The starting design is an antibody Fv that sits across the loops, strands and helical surface of its target, the UPF0102 protein SAMN05216323_106718 from Bacteroidota. All structures and binding outcomes here are computed predictions, not measurements.

The target sequence: MDARFELGKVGEAKALEFLVANHFEILETNWLHGHKELDIVARKDGLIHVVEVKTRASAYHEEPKEAVNRRKQKNIVEAADAFIVKHKLLEEVQFDIVSIVIEPVTGKMELEYIPDAFYPGL

The starting design: VH: QVQLVQSGAEVKKPGASVKLSCKASGYTNIFSQMHWVRQAPGQSLEWLGWISDFSERIQYSQKFQDRVTITRDTSARTSYMELSSLRSGDTAVYFCARRPHRQGSPGFAYWGKGTLVTVSS VL: DIQMTQSPDSLAVSLGERATINCKSSQSLVYTTSRNVALAWYQQKPGQPPKVLIYWGNKLYSGVPDRFSASGSGTDFTLTISSLQAADVAVYYCHQRKSTPSTFGQGTKVEIK

Backbone model:
């Protein structure tokens, strides 16, 4: 419980550092709309990026299959729409994933940025 | 693999309206925009506006905002563009267009084949 | 609105020779923080929609031959065809998406001399 919560907080902080270092303008973090949450909302080069942060311990594999399930994608889309309307944003929106694997013993982190990571299916 | 299929050519008289369609087939990013662009014979391209795939957001070129209406039918994966109060200067090929996935590109990689609208008396 | 001006309006080049097309914007197309350039180049053949060649000012789109290249900064941009081929006969457009409305250059027609 506490270890997973702390990994999540560390992962989100690392993701934020990565985005700032790569010239993203951070618009919001952990934004709530009803029961739905946007992890990071950022702007870069005329796009709005809605960034989902996924953090796991490096205890190797078991979780490589899916980035974000369809129910979570729907929740993210609805929250993103609300954010866009509230802030009167006109830019095109892109949904990204920052994946962070943390080695719990050494604290070594590996970050992968996956732009345009999920698409609505047919 | 994304394909944008546009409706057929139209011949209209001045003062009429025209409504064109653009259907996306194949995989598309529903969190993107569908843009409409026109090209008069022998002339350059002119952006008309866009509609969001997932929200109620629409943006029109200020030049056309009084005469253009862009709509969508999400279940049909189709965008519509209606231009009213047609004049001879509206004779053009009308395109729908979208940006590529995964590149954040300012350019449009996917284009419909275009629909010719001819406005003549 | 950002005006896009191309030169020349038309260009005749012998096969195998270099073709150079210029595009000038009325305002900078550079995003200050990232230094990315909000410019694309298109090729259009008769009866066809435009086909993207270059995005982000200088990056080749997938499947575009490497005889195409582009450069530029600020407000001045260049598309180059290093060795013109018959398949390169077309009209070429620059396109900005830094500011709404997005706007296109008037086009440059490239022909074989």

Numbering runs sequentially along each chain. Antibody residues are marked VH or VL, and unmarked ones belong to the target. VH Phe31 and VH Phe54 rest on a hydrophobic patch around Val77, VH Arg99 forms a salt bridge with Glu92, and the VL loops gather around Asp45. Each variant is compared with the parent sequence, the best design so far.

What does VH Gln33Tyr do? It is predicted to boost binding. Tyrosine lies against Glu92 as glutamine did, and also hydrogen-bonds to the Val93 backbone, probably thanks to its longer reach. Nearby, VH His35 gains a hydrogen bond to Glu92. The change is kept.

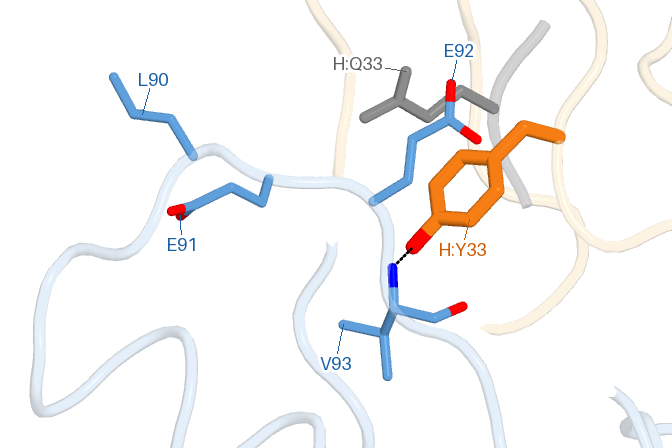
VH Gln33Tyr near Glu92 and Val93, with the old side chain gray, the new one orange and target residues blue. Each close-up shows one of several predicted models, with close polar atoms joined by dashes; the description keeps to bonds found in a majority of the models.

How does VH Arg57Asn + VL Tyr31Met + VL Ser34Thr fare? It is much less likely to bind, by the model. In the parent sequence, the arginine hydrogen-bonds to the Leu89 backbone, while the tyrosine and serine bond to Asp45. Disrupting these may be costly, but the variant cannot be placed reliably.

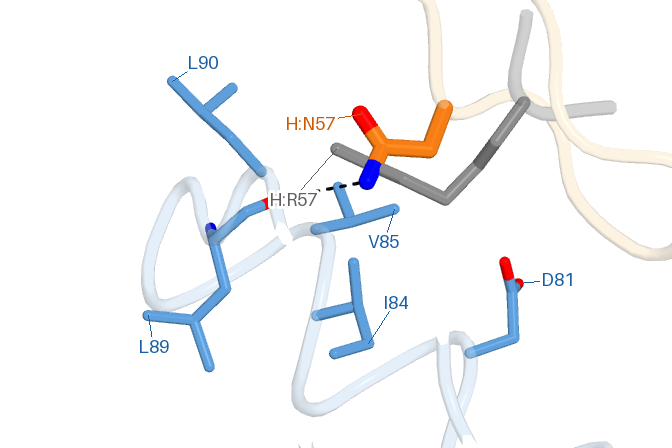
VH Arg57Asn near Ile84, Leu89 and Leu90.

What about VH His35Asp + VH Phe54Leu + VH Arg57Lys? The model finds binding far less likely and settles on no clear pose. Aspartate would put a negative charge beside Glu92, the histidine's former partner, and leucine may cover Val77 and Phe95 less well than phenylalanine.

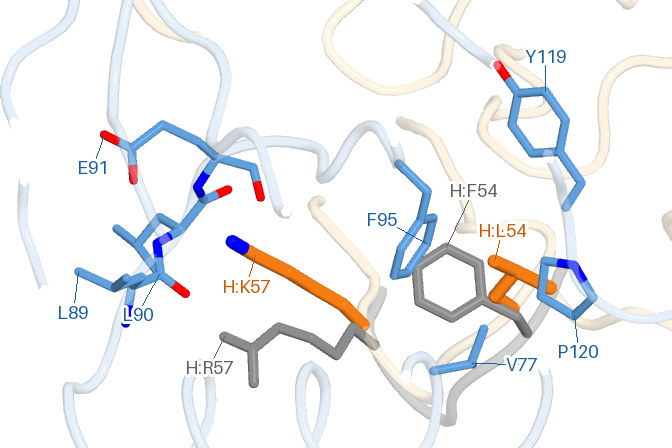
VH Phe54Leu + VH Arg57Lys laid onto the parent's pose, near Val77, Leu89 and Phe95.

What comes of VH His101Ile + VH Arg102Gly + VH Pro106Leu? This variant is predicted to bind more tightly. Glycine keeps the backbone hydrogen bond to Asp116 while removing a positive charge near Lys65. Leucine reaches Gly46 and Leu47, where proline had no steady contact. These gains plausibly outweigh losing most of the histidine's packing on Asp116 and Tyr119. All three changes carry forward.

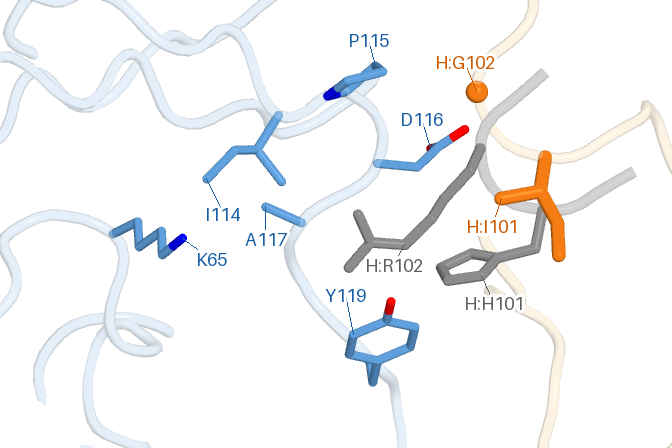
VH His101Ile + VH Arg102Gly near Lys65, Asp116 and Tyr119.

And VH Gln59Phe + VL Thr33Gln + VL Ser34Gln? It is expected to be a much weaker binder. Phenylalanine settles against Leu90, but VL position 33 loosens from His23, and VL position 34 gives up its hydrogen bond to Asp45. Short side chains may fit this loop better.

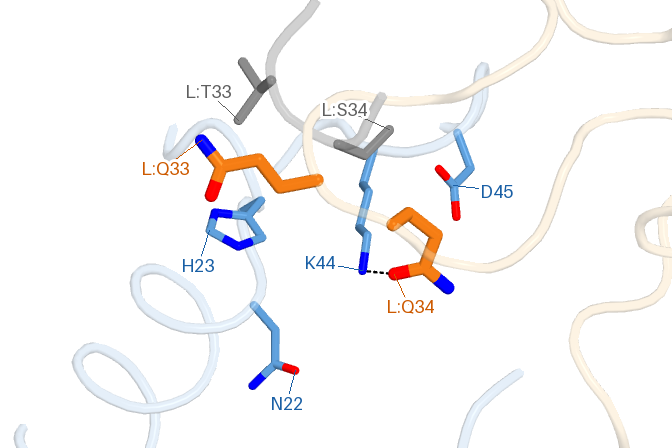
VL Thr33Gln + VL Ser34Gln near His23, Lys44 and Asp45.

What is the effect of VH Gly102Thr? It is predicted to diminish binding. The backbone hydrogen bond to Asp116 disappears, and VH Leu106 leaves Gly46. Arginine also made that bond, so the trouble may be threonine's branching close to the backbone, more than its size.

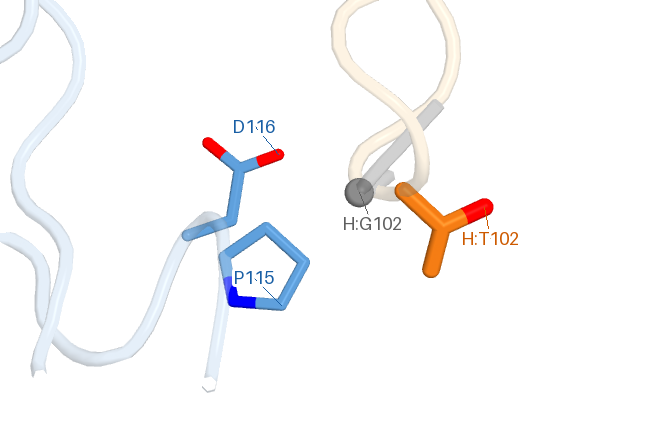
VH Gly102Thr near Pro115 and Asp116.

How does VH Arg99His compare? It is predicted to bind much more weakly. Arginine forms salt bridges with Glu92 and Asp116 and a hydrogen bond with Gln94, whereas histidine only grazes Glu92. Shorter and mostly uncharged, it seems unable to span this acidic site.

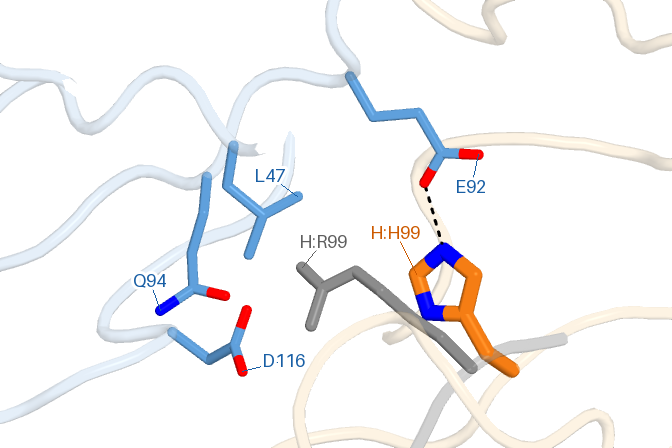
VH Arg99His near Glu92, Gln94 and Asp116.

What happens with VH Pro100Met? It is expected to be a stronger binder, and becomes the parent sequence. Both residues merely brush Asp116. VH Arg99 gains packing on Glu92, but hydrogen bonds to the Glu91 and Val93 backbones are lost, so the contacts do not readily explain the gain.

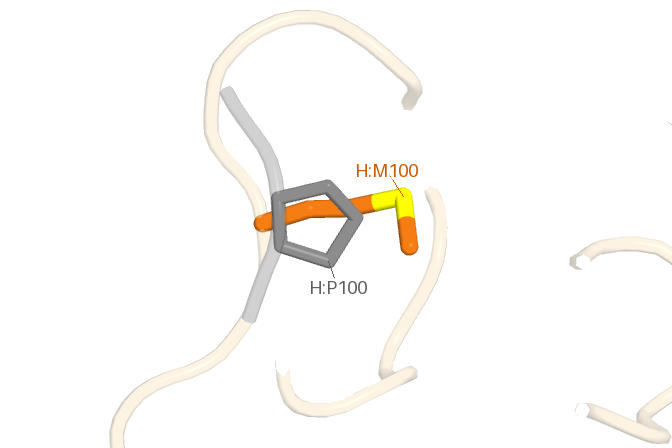
VH Pro100Met, with no target residue close enough to draw.

Where does VH Ile30Asp + VH Ile101Thr + VL Tyr61Ala lead? The variant is predicted to bind more weakly. Aspartate loses the isoleucine's contact with Pro120, perhaps because a charge suits that nonpolar surface poorly. Threonine still meets Asp116 and VL position 61 has no steady contact either way, though both changes could contribute.

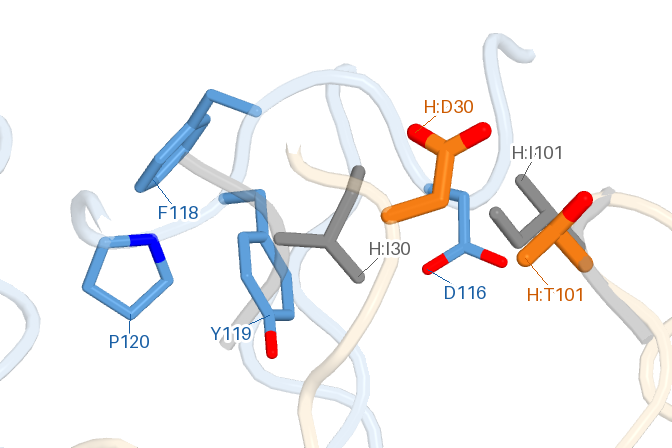
VH Ile30Asp + VH Ile101Thr near Asp116, Tyr119 and Pro120.

What does VH Gln59Phe do alone? Predicted binding stays about the same, and the change is not kept. Glutamine skims Leu90, and this time phenylalanine makes no lasting contact. This suggests that the VL glutamines caused the earlier loss, although the parent sequence now differs slightly.

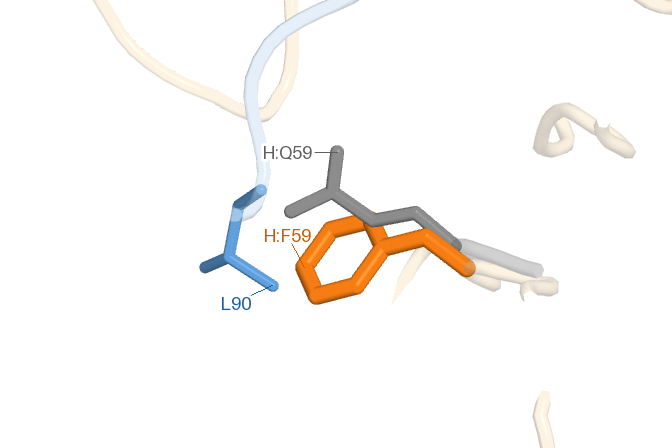
VH Gln59Phe near Leu90.

How about VH Phe31Met? It is expected to bind about as well, so the parent sequence stands. The ring's contacts with Val77, Phe95 and Phe118 give way to methionine lying against Tyr119, apparently an even trade of nonpolar packing.

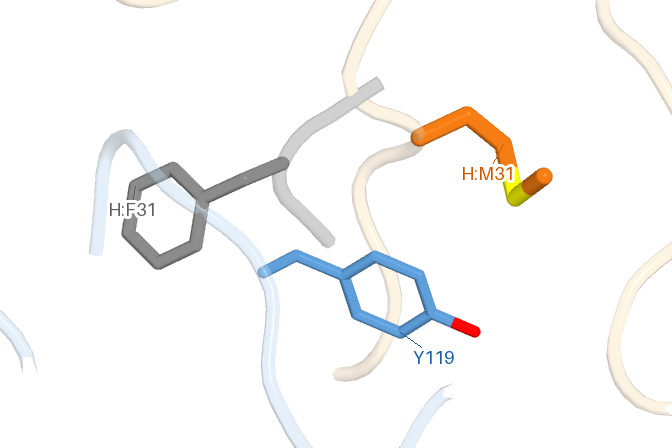
VH Phe31Met near Tyr119, with the parent laid onto the new pose.

What follows from VH Asn29Ser + VH Ser55Ala + VL Tyr31Leu? Together they are predicted to diminish binding sharply. The new serine meets Tyr119 and alanine stays against Asp81, but leucine loses the tyrosine's contact with Gly46 and its hydrogen bond to the Asp45 backbone. The missing hydroxyl is a plausible cause, though it is not tested alone.

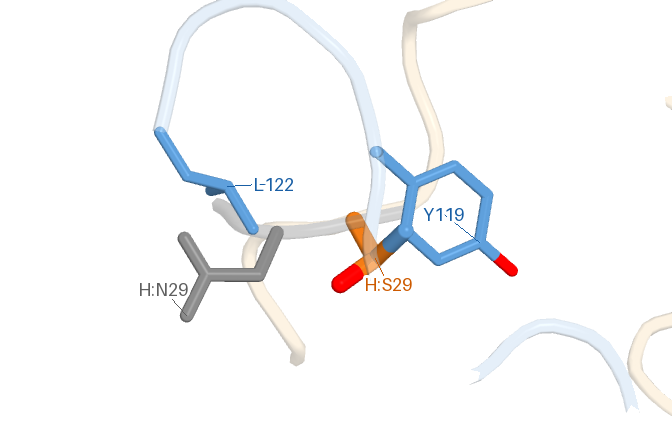
VH Asn29Ser near Tyr119 and Leu122, with the parent laid onto the new pose.

How does VH Asn29Met + VH Phe31Tyr + VH Arg57His turn out? It is predicted to bind more tightly. Tyrosine keeps the phenylalanine's contacts, adds Tyr119 and Pro120, and forms a backbone-to-backbone hydrogen bond with Phe118. Histidine preserves the arginine's hold on Ile84 and the Leu89 backbone while adding packing on Leu89, and methionine stays peripheral. The broader aromatic contact may matter most, but all three changes share the result and are kept.

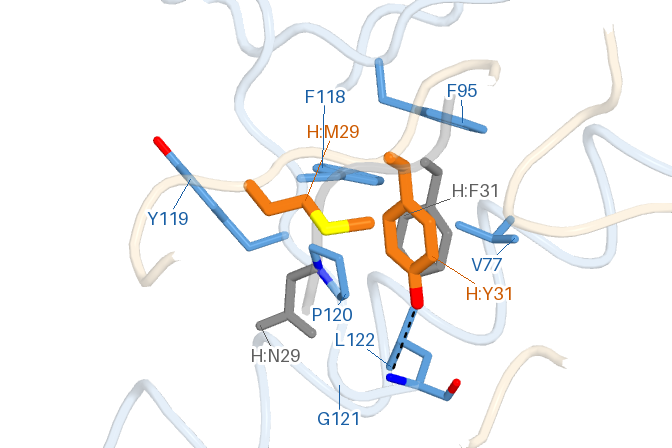
VH Asn29Met + VH Phe31Tyr near Val77, Phe95, Phe118, Tyr119 and Pro120.

What about VH Tyr33Ile + VH Arg99Phe + VH Gly102Arg? By the model, it is far less likely to bind, and no dependable pose emerges. Phenylalanine cannot replace the salt bridges to Glu92 and Asp116, nor isoleucine the tyrosine's hydrogen bond to Val93, which may explain the drop.

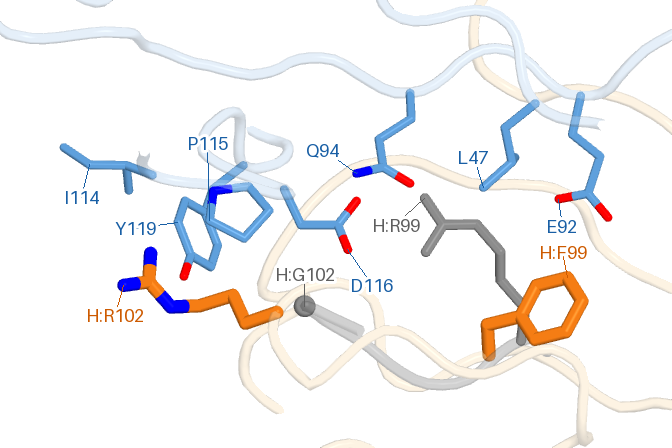
VH Arg99Phe + VH Gly102Arg laid onto the parent's pose, near Glu92, Gln94 and Asp116.

And VH Ile30Leu + VH His57Arg + VH Leu106Ile? This is expected to be a weaker binder. Arginine adds hydrogen bonds to the Leu90 and Glu91 backbones, but VH position 30 leaves Asp116 and Tyr119, and VH position 106 leaves Gly46 and Leu47. Leucine and isoleucine are isomers, so shape may matter at these sites.

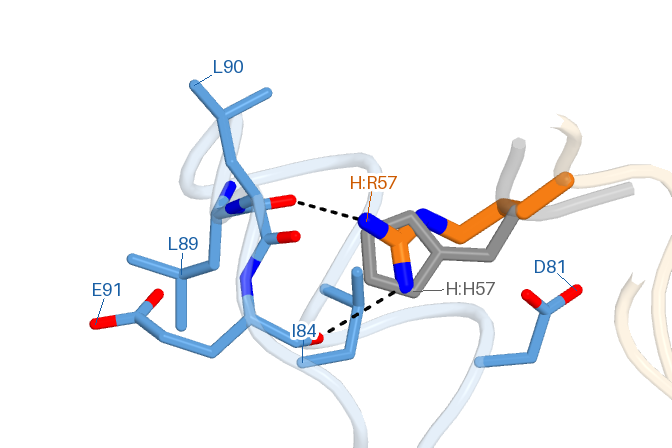
VH His57Arg near Ile84, Leu89, Leu90 and Glu91.

What does VH Met29Phe do? It leaves predicted binding essentially unchanged and is not kept. The ring rests on Pro120, which methionine only brushed, but this edge contact seems to add little.

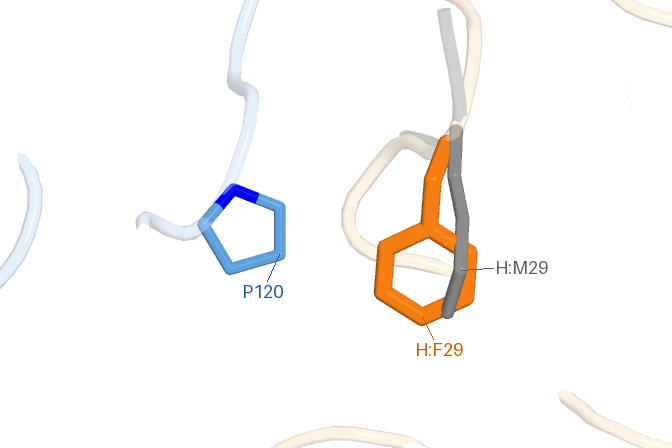
VH Met29Phe near Pro120.

The best design overall carries VH Asn29Met + VH Phe31Tyr + VH Gln33Tyr + VH Arg57His + VH Pro100Met + VH His101Ile + VH Arg102Gly + VH Pro106Leu, with VL unchanged. It is predicted to bind far more tightly than the starting design, through a confidently modelled interface.

Its sequence: VH: QVQLVQSGAEVKKPGASVKLSCKASGYTMIYSYMHWVRQAPGQSLEWLGWISDFSEHIQYSQKFQDRVTITRDTSARTSYMELSSLRSGDTAVYFCARRMIGQGSLGFAYWGKGTLVTVSS VL: DIQMTQSPDSLAVSLGERATINCKSSQSLVYTTSRNVALAWYQQKPGQPPKVLIYWGNKLYSGVPDRFSASGSGTDFTLTISSLQAADVAVYYCHQRKSTPSTFGQGTKVEIK

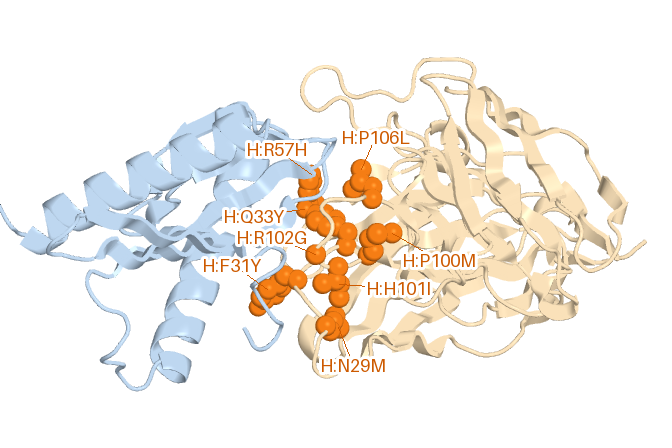
The final complex, with the target pale blue, the antibody pale orange and the changed side chains as orange spheres.

What does this target want from a binder? The predictions favor a long, positive side chain, VH Arg99, between Glu92 and Asp116, with VH His35 and VL Arg97 also engaging Glu92. They favor aromatic rings, VH Tyr31 and VH Phe54, over Val77 and Phe95, although methionine matches phenylalanine at VH position 31. Exposed target backbone takes hydrogen bonds from VH Tyr33 at Val93, VH His57 at Leu89 and VL Tyr31 at Asp45, where small, polar VL Ser34 also bonds. VH Gly102 fits beside Asp116, VH Leu106 covers Gly46 and Leu47, and VH Met100 helps for unclear reasons.

The clearest things to avoid are histidine at VH position 99 and threonine at VH position 102. On evidence from combined changes only, the predictions also disfavor acidic residues at VH positions 30 and 35, and replacing the VL hydroxyl groups around Asp45.